# Designing a nanobody against a Clostridium RelE-family toxin

The target is the RelE-family toxin component of a Clostridium toxin-antitoxin system.

Target sequence: MDIGYSDKKVQKICENKKEAIKKLGQDVALKMFQRLQWIAKAPNLDFFNTSYKFLRLHKLSGNYDGMYALDINKQYRLIFYPCNEEGEPDTESDFKSISIVTIQEVSKHYE

Starting nanobody, numbered sequentially rather than by an antibody scheme: QVQLQESGGGLVQPGGSLRLSCAASGTGYILEVMGWYRQAPGKERELVASIFSDGVTFYAESVEGRFTISRDNVKNTLYLQMNSLKPEDTAMYYCRDFMSGSWGQGTQVTVSS

Co-folded model of the target and the binder:
């Protein structure tokens, strides 16, 4: 899949090991990079509903309406928009047709 | 029609090692993602490890550092090296091709003193 970023701050965290470790700690940063690698190699978003179910792909609501999450660990998640072929947010299409995601945030769950 | 054949299961003492193999056939191309699952009696089938055709891997926390997944793309064969085996590793082990959803028949691993 193709991976985009919502802004340059998010992109720096997701693409720079030193920045990721600084913001997230080593364990979360390494797991985040692993998830990003899996996303990059997956053929479409449905892979996480059928094959890598342990990442618990799920839709968000409220302030994150239209976004989805994948688990990094028990405390952190990767939040993103599914996108159409034109790179625009798309919450209505089948996941088998979603081959582009835009990373919005790497954030801690509220308890 | 992807066909998967596991082998290498057996009875082993705690701390011992086994190597599982899965031969894939019925395809003229390299399988993109393959993995090992296990199912203990009374439990759900769980993903143990997986590997992409280029060597990118995942390991469940319960086996990380003890198990090693590998593959031979020329032979279209998947391996699981299991070291430092524990009684909790006792299960039926299944090979899976993730893209087709095909399963092997399973091979039993029993860890008992």
């Amino acid at each position: 899949m193709d991976i985009g970023y919502s802004d340059k701050k998010v992109q720096k965290i997701c693409e720079n090991k030193k920045e990721a470790i600084k913001k997230l700690g080593q364990d979360v940063a390494l797991k985040m990079f692993q998830r990003l690698q899996w996303i990059a190699k997956a053929p479409n978003l449905d892979f996480f509903n059928t094959s890598y179910k342990f990442l618990r792909l799920h839709k968000l609501s409220g302030n994150y309406d239209g976004m989805y999450a994948l688990d990094i660990n028990k405390q952190y998640r990767l939040i993103f928009y599914p996108c159409n072929e034109e790179g625009e947010p798309d919450t209505e299409s089948d996941f088998k047709s979603i081959s582009i995601v835009t990373i919005q945030e790497v954030s801690k769950h509220y308890e | 029609q992807v066909q998967l054949q596991e082998s290498g299961g057996g009875l082993v003492q705690p701390g011992g090692s086994l190597r599982l193999s899965c031969a894939a056939s019925g395809t003229g191309y390299i399988l993109e993602v393959m993995g090992w699952y296990r199912q203990a009696p009374g439990k759900e089938r769980e993903l143990v490890a997986s590997i992409f055709s280029d060597g990118v891997t995942f390991y469940a926390e319960s086996v990380e550092g003890r198990f090693t997944i590998s593959r031979d793309n020329v032979k279209n064969t998947l391996y699981l090296q299991m070291n430092s085996l524990k009684p909790e590793d006792t299960a039926m082990y299944y090979c899976r091709d993730f893209m087709s959803g095909s399963w092997g028949q399973g091979t039993q691993v029993t860890v008992s003193s």

All structures and binding outcomes here are computed predictions, and none has been measured.

1. With glycine in place of Ser50 and isoleucine in place of Thr57, both in CDR2, the binder shows a large predicted loss in affinity relative to its parent, the starting design. Ser50 packs against target Tyr52 and hydrogen-bonds to it, whereas Thr57 only grazes target Gln34 and Trp38. The variant has no reliable bound structure. Losing the serine hydroxyl is a plausible cause, though the two replacements cannot be separated.

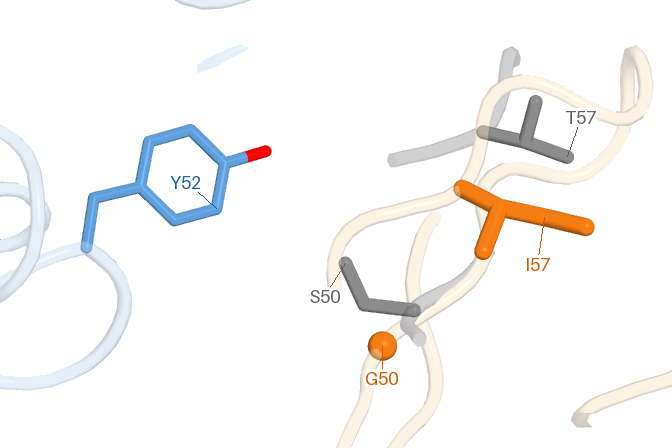
Glycine in place of Ser50 and isoleucine in place of Thr57, with old side chains gray, new ones orange and target Tyr52 blue. Throughout, dashed lines are the polar contacts of just the one model drawn; the discussion ignores those that don't recur across predictions.

2. Arginine in place of Ser50 and isoleucine in place of Val56 are predicted to render the binder far less potent at binding than the parent. Val56 of CDR2 rests against target Gln37 and Lys41, but the variant cannot be placed with confidence. A long, charged arginine may not fit where the small serine meets target Tyr52.

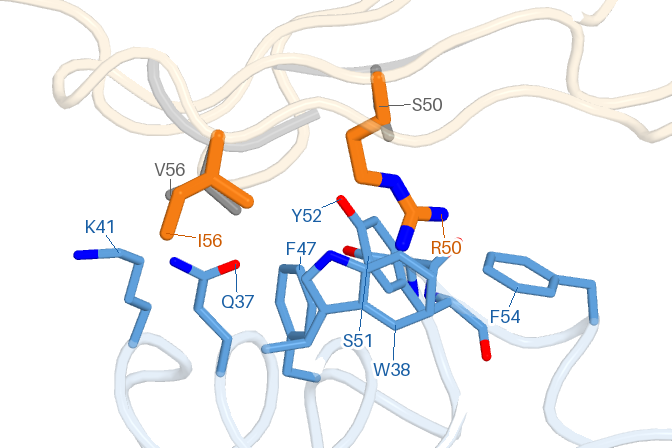
Arginine in place of Ser50 and isoleucine in place of Val56, overlaid on the parent with target Gln37, Lys41 and Tyr52.

3. The binder is altered by tryptophan in place of Phe52 in CDR2, and its modelled grip on the target is greatly loosened. The parent's phenyl ring lies against target Lys41 and Phe47, a natural partner for a lysine's hydrocarbon stem and another ring. No dependable complex emerges with tryptophan, suggesting that the larger ring is hard to accommodate among these binder neighbours.

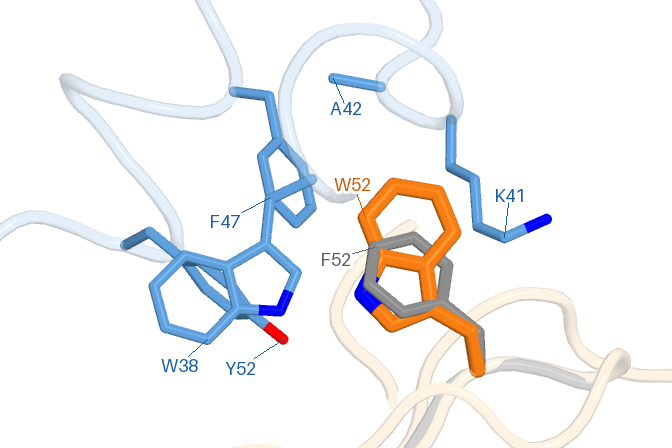
Tryptophan in place of Phe52, overlaid on the parent with target Lys41, Phe47 and Tyr52.

4. Through tyrosine in place of Phe58, also in CDR2, the binder's predicted affinity falls sharply. Phe58 sits against target Trp38 and Phe54, while the variant's position is uncertain. The only addition is a hydroxyl, which may crowd this aromatic patch or be buried without a hydrogen-bond partner.

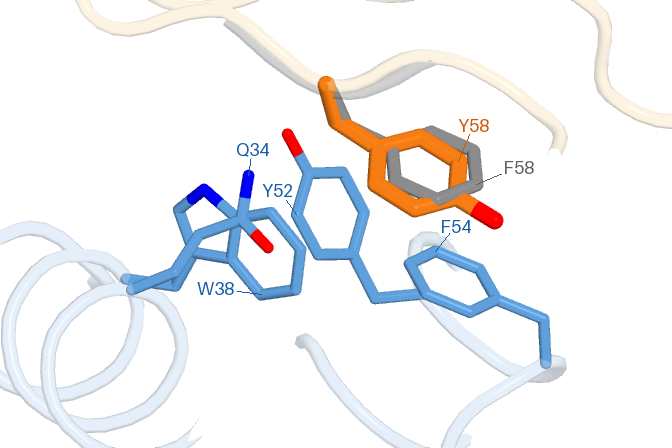
Tyrosine in place of Phe58, overlaid on the parent with target Trp38 and Phe54.

5. The variant with isoleucine in place of Ser50 and threonine in place of Phe52 is predicted to be a much weaker binder than the parent. Its contacts cannot be assigned. Isoleucine lacks the hydroxyl that serine offers target Tyr52, and threonine has far less surface than a ring to lay on target Lys41 and Phe47, so either could be responsible.

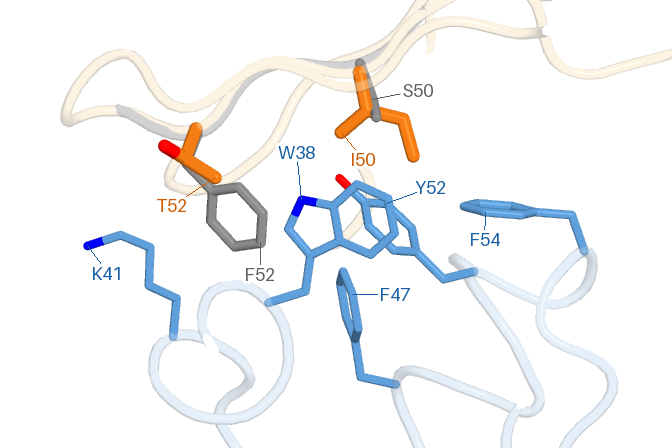
Isoleucine in place of Ser50 and threonine in place of Phe52, overlaid on the parent with target Lys41, Phe47 and Tyr52.

6. A variant with isoleucine in place of Phe52, methionine in place of Phe58 and tryptophan in place of Phe98 is compared with the parent, and its computed binding is far worse. Phe98 of CDR3 touches target Phe47, Ser51 and Tyr52. Reshaping three contact rings at once leaves no credible complex, and no single replacement can be blamed.

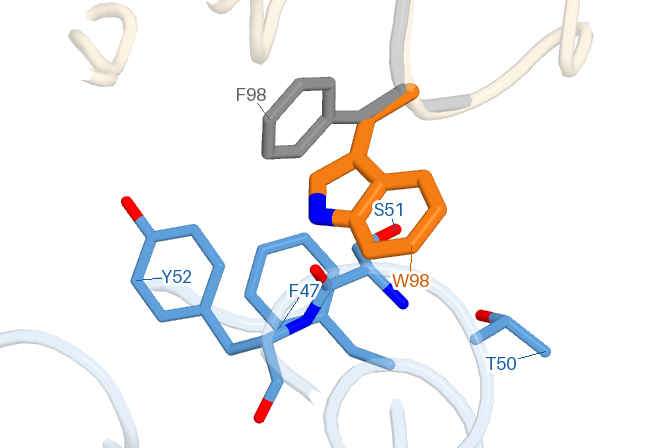
Tryptophan in place of Phe98, overlaid on the parent with target Phe47, Ser51 and Tyr52.

7. With tyrosine in place of Val56, methionine in place of Arg96 and histidine in place of Phe98, the binder shows a large predicted loss in affinity. Arg96 of CDR3 hydrogen-bonds to the backbone of target Thr50, a bond that methionine's side chain cannot donate. Extra bulk at 56 or a more polar ring at 98 might also hurt, but the modelled complex is too uncertain to say.

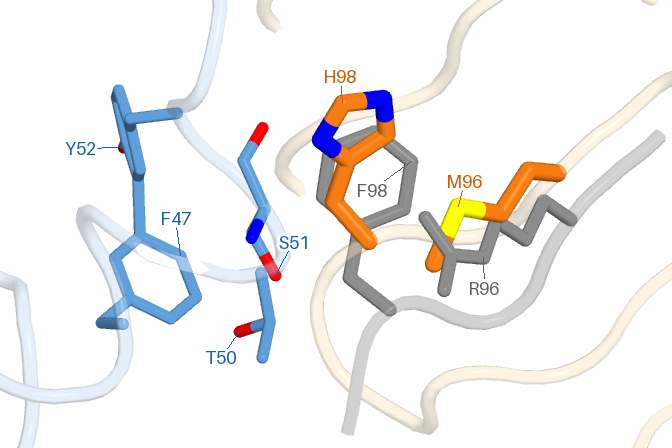
Methionine in place of Arg96 and histidine in place of Phe98, with target Phe47, Thr50 and Tyr52.

8. Glycine in place of Ser50, leucine in place of Arg96 and tyrosine in place of Phe98 are expected to make binding far less potent than the parent's. The side chains that hydrogen-bond to target Tyr52 and Thr50 both disappear, which may explain why the variant finds no well-defined position.

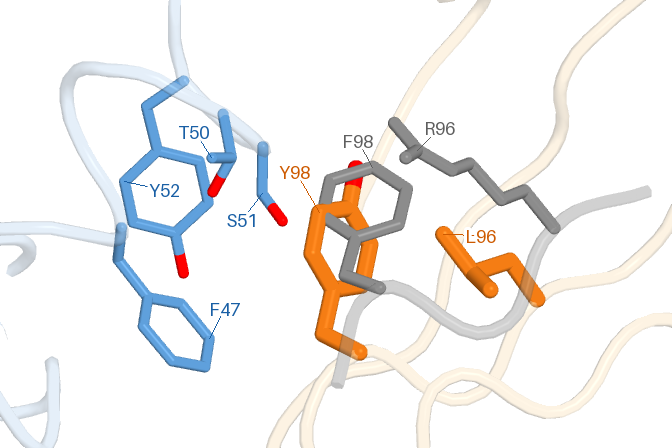
Leucine in place of Arg96 and tyrosine in place of Phe98, with target Thr50, Ser51 and Tyr52.

9. The binder is altered by leucine in place of Phe98, and its predicted grip is tightened. Leucine keeps the packing against target Ser51 and Tyr52, loses that against target Phe47 in this model, and gains a backbone hydrogen bond to Ser51. A smaller but still hydrophobic side chain may let CDR3 settle closer. This variant becomes the parent.

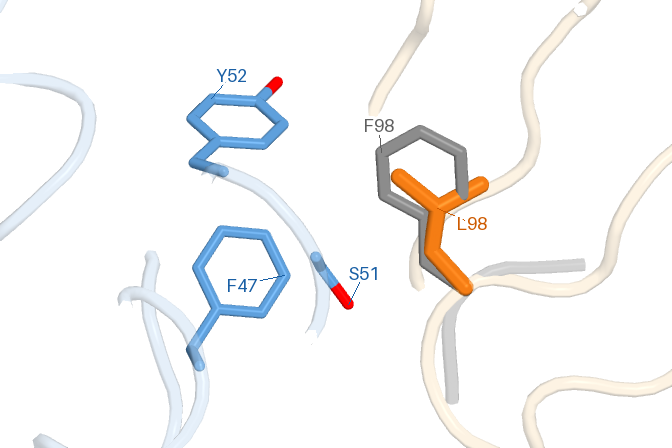
Leucine in place of Phe98, with target Phe47, Ser51 and Tyr52.

10. Through isoleucine in place of Val33, valine in place of Thr57 and threonine in place of Arg96, predicted affinity falls. Position 33 in CDR1 still meets target Phe47, and the backbone hydrogen bond at 57 moves from target Trp38 to Gln34. Arg96 only brushes target Thr50 in this parent, and threonine makes no lasting contact. Binder Phe52 also loses its packing against target Phe47, a knock-on change that may contribute to the decline.

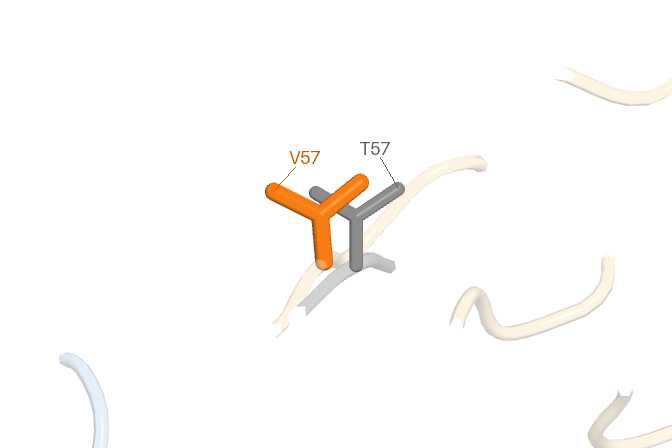
Valine in place of Thr57, with no target residue near enough to draw.

11. The variant with isoleucine in place of Leu31, proline in place of Phe58 and isoleucine in place of Met99 is modelled as a much weaker binder. In the parent, Leu31 of CDR1 has no consistent target contact, Phe58 touches target Trp38, Tyr52 and Phe54, and Met99 of CDR3 lies on target Pro43. The variant cannot be positioned reliably, perhaps because proline distorts the backbone beside hydrogen-bonded Thr57.

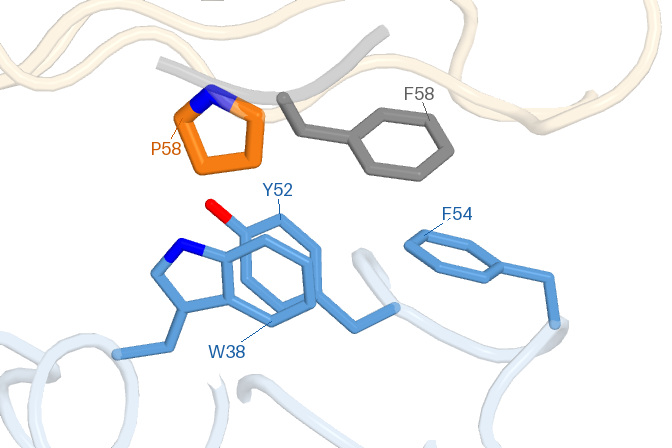
Proline in place of Phe58, with target Trp38, Tyr52 and Phe54.

12. Tryptophan in place of Phe52 is now compared with the Leu98 parent, and its computed binding is far worse. The phenylalanine's contacts with target Lys41 and Phe47 again give way to an ill-defined complex. Shrinking binder position 98 apparently does not make room for the larger ring.

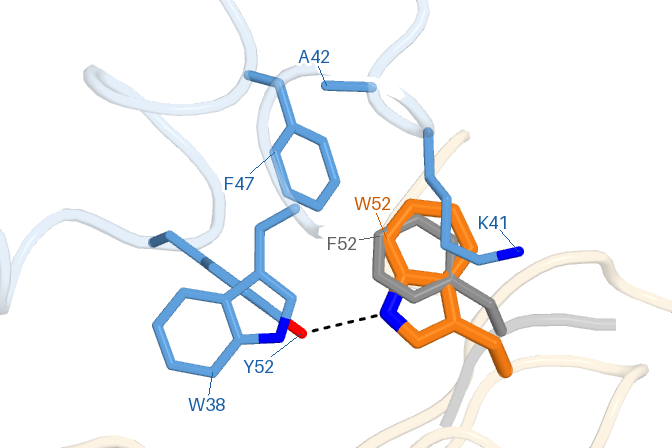
Tryptophan in place of Phe52, with target Lys41, Phe47 and Tyr52.

13. With threonine in place of Phe52 and leucine in place of Phe58, the binder shows a steep predicted loss in affinity. Together these rings touch target Trp38, Lys41, Phe47, Tyr52 and Phe54, and no trustworthy complex appears without them. Shrinking both probably leaves too little hydrophobic surface against this aromatic site.

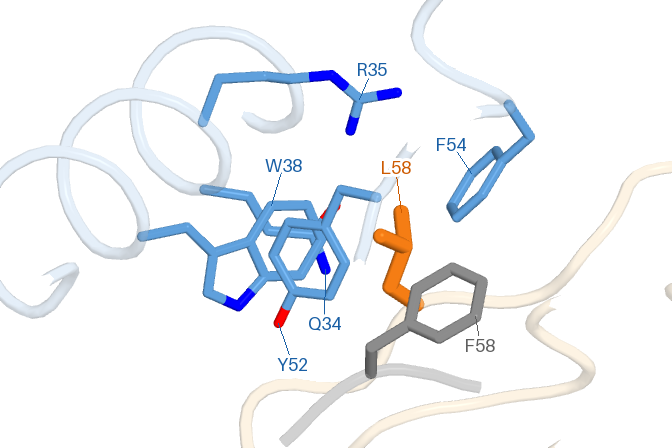
Leucine in place of Phe58, with target Trp38, Tyr52 and Phe54.

14. Tyrosine in place of Phe52 and serine in place of Thr57 are predicted to make binding far less potent. The new contacts are unresolved. Serine could in principle keep the backbone hydrogen bond to target Trp38, so suspicion falls on the added hydroxyl near target Lys41 and Phe47, although neither replacement is tested alone.

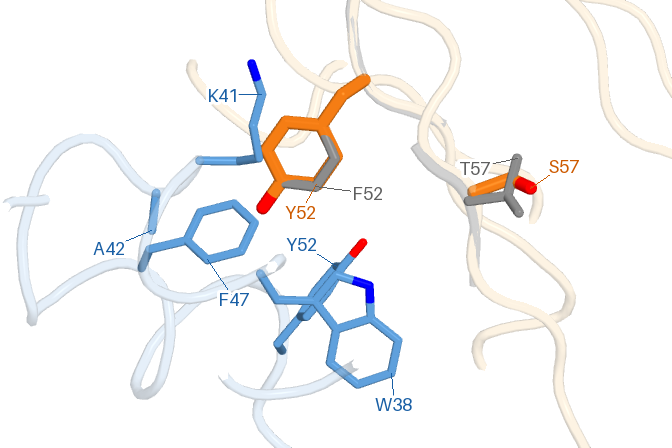
Tyrosine in place of Phe52 and serine in place of Thr57, overlaid on the parent with target Trp38, Lys41 and Phe47.

15. The binder is altered by serine in place of Ile30, tryptophan in place of Phe52 and alanine in place of Phe58, and its modelled grip is greatly tightened. Trp52 keeps the packing against target Lys41 and Phe47 and adds a hydrogen bond to target Tyr52, possible because its ring carries an NH. Ala58 still touches target Trp38 and Tyr52 but no longer Phe54. Binder Tyr37, in the framework, gains a hydrogen bond to the backbone of target Ser51, while binder Asp54 loses packing against Lys41. Since tryptophan alone fares badly twice, alanine may supply the room it needs. That remains an inference, because position 30 in CDR1 changes too, though it has no steady target contact before or after. This variant becomes the parent.

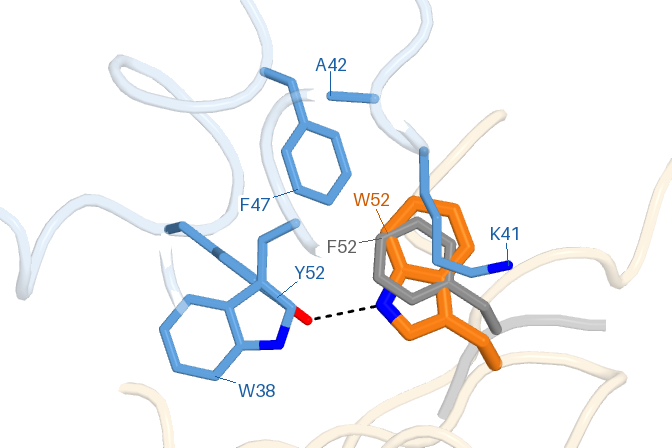
Tryptophan in place of Phe52, with target Lys41, Phe47 and Tyr52.

16. Through isoleucine in place of Leu31 in CDR1 and threonine in place of Ser53 in CDR2, predicted affinity rises. Neither position holds a steady target contact before or after, so contacts do not explain the gain. Both new side chains branch close to the backbone and might stiffen their loops. Both replacements are carried forward.

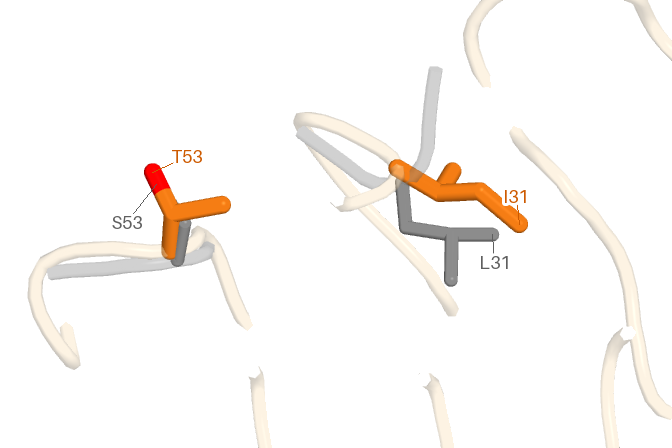
Isoleucine in place of Leu31 and threonine in place of Ser53, with no target residue near enough to draw.

17. The variant with glutamine in place of Ser50 and isoleucine in place of Val56 is predicted to be a much weaker binder than the parent. It has no convincing bound arrangement. Glutamine can still form hydrogen bonds, so the trouble may be size, either beside target Tyr52 or where Val56 meets target Gln37 and Lys41.

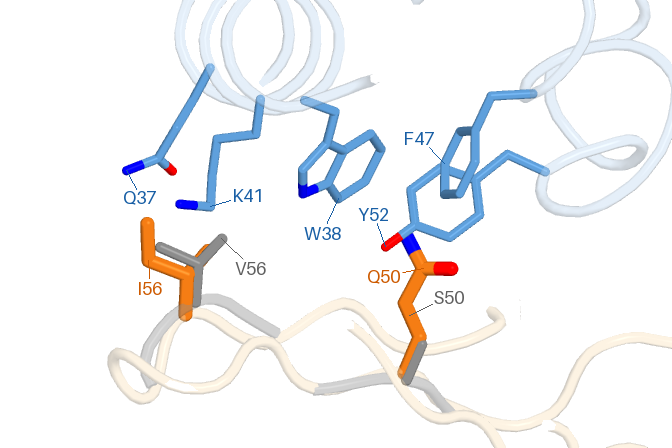
Glutamine in place of Ser50 and isoleucine in place of Val56, overlaid on the parent with target Gln37, Lys41 and Tyr52.

The best design is variant 16, predicted to bind far better than the start. It carries Ser30, Ile31, Trp52, Thr53, Ala58 and Leu98, and its interface is modelled with confidence.

Final sequence: QVQLQESGGGLVQPGGSLRLSCAASGTGYSIEVMGWYRQAPGKERELVASIWTDGVTAYAESVEGRFTISRDNVKNTLYLQMNSLKPEDTAMYYCRDLMSGSWGQGTQVTVSS

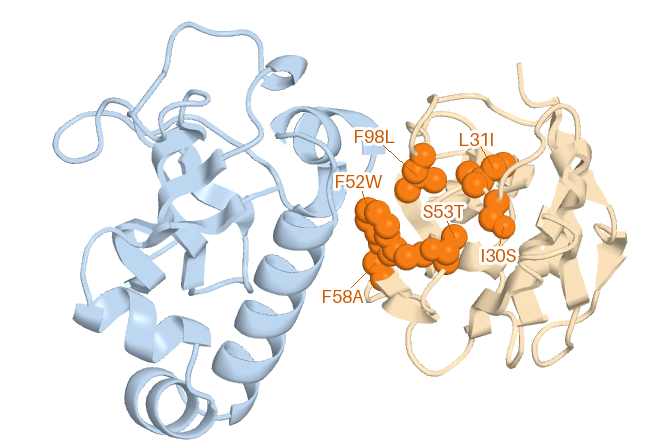
The final complex, with the target pale blue, the binder pale orange and side chains that differ from the start as orange spheres.

The predictions favor a binder that fits closely against target Trp38, Phe47, Tyr52 and Phe54, mainly through CDR2. They favor a small hydrogen-bonding serine at binder position 50, and tryptophan at 52 accompanied by alanine at 58, all three meeting target Tyr52. At 98 they prefer leucine to phenylalanine, and in the final model Leu98 touches target Phe47 as well as Ser51 and Tyr52.

Around this core, hydrophobic binder residues supply packing: Val33 on target Phe47, framework Leu47 on Tyr52 and Phe54, Val56 on Gln37 and Lys41, and Met99 on Pro43. Binder Asp54 forms a salt bridge with target Lys41, and binder Tyr37, Thr57 and Arg96 hydrogen-bond to target Ser51, Trp38 and Thr50, respectively.

The predictions disfavor tyrosine at binder position 58, tryptophan at 52 while Phe58 remains, and shrinking both rings together. Every variant lacking Ser50 also fares badly, though each carries other replacements. Positions 52 and 58 are best explored together, since a replacement disfavored alone can belong to a favored combination.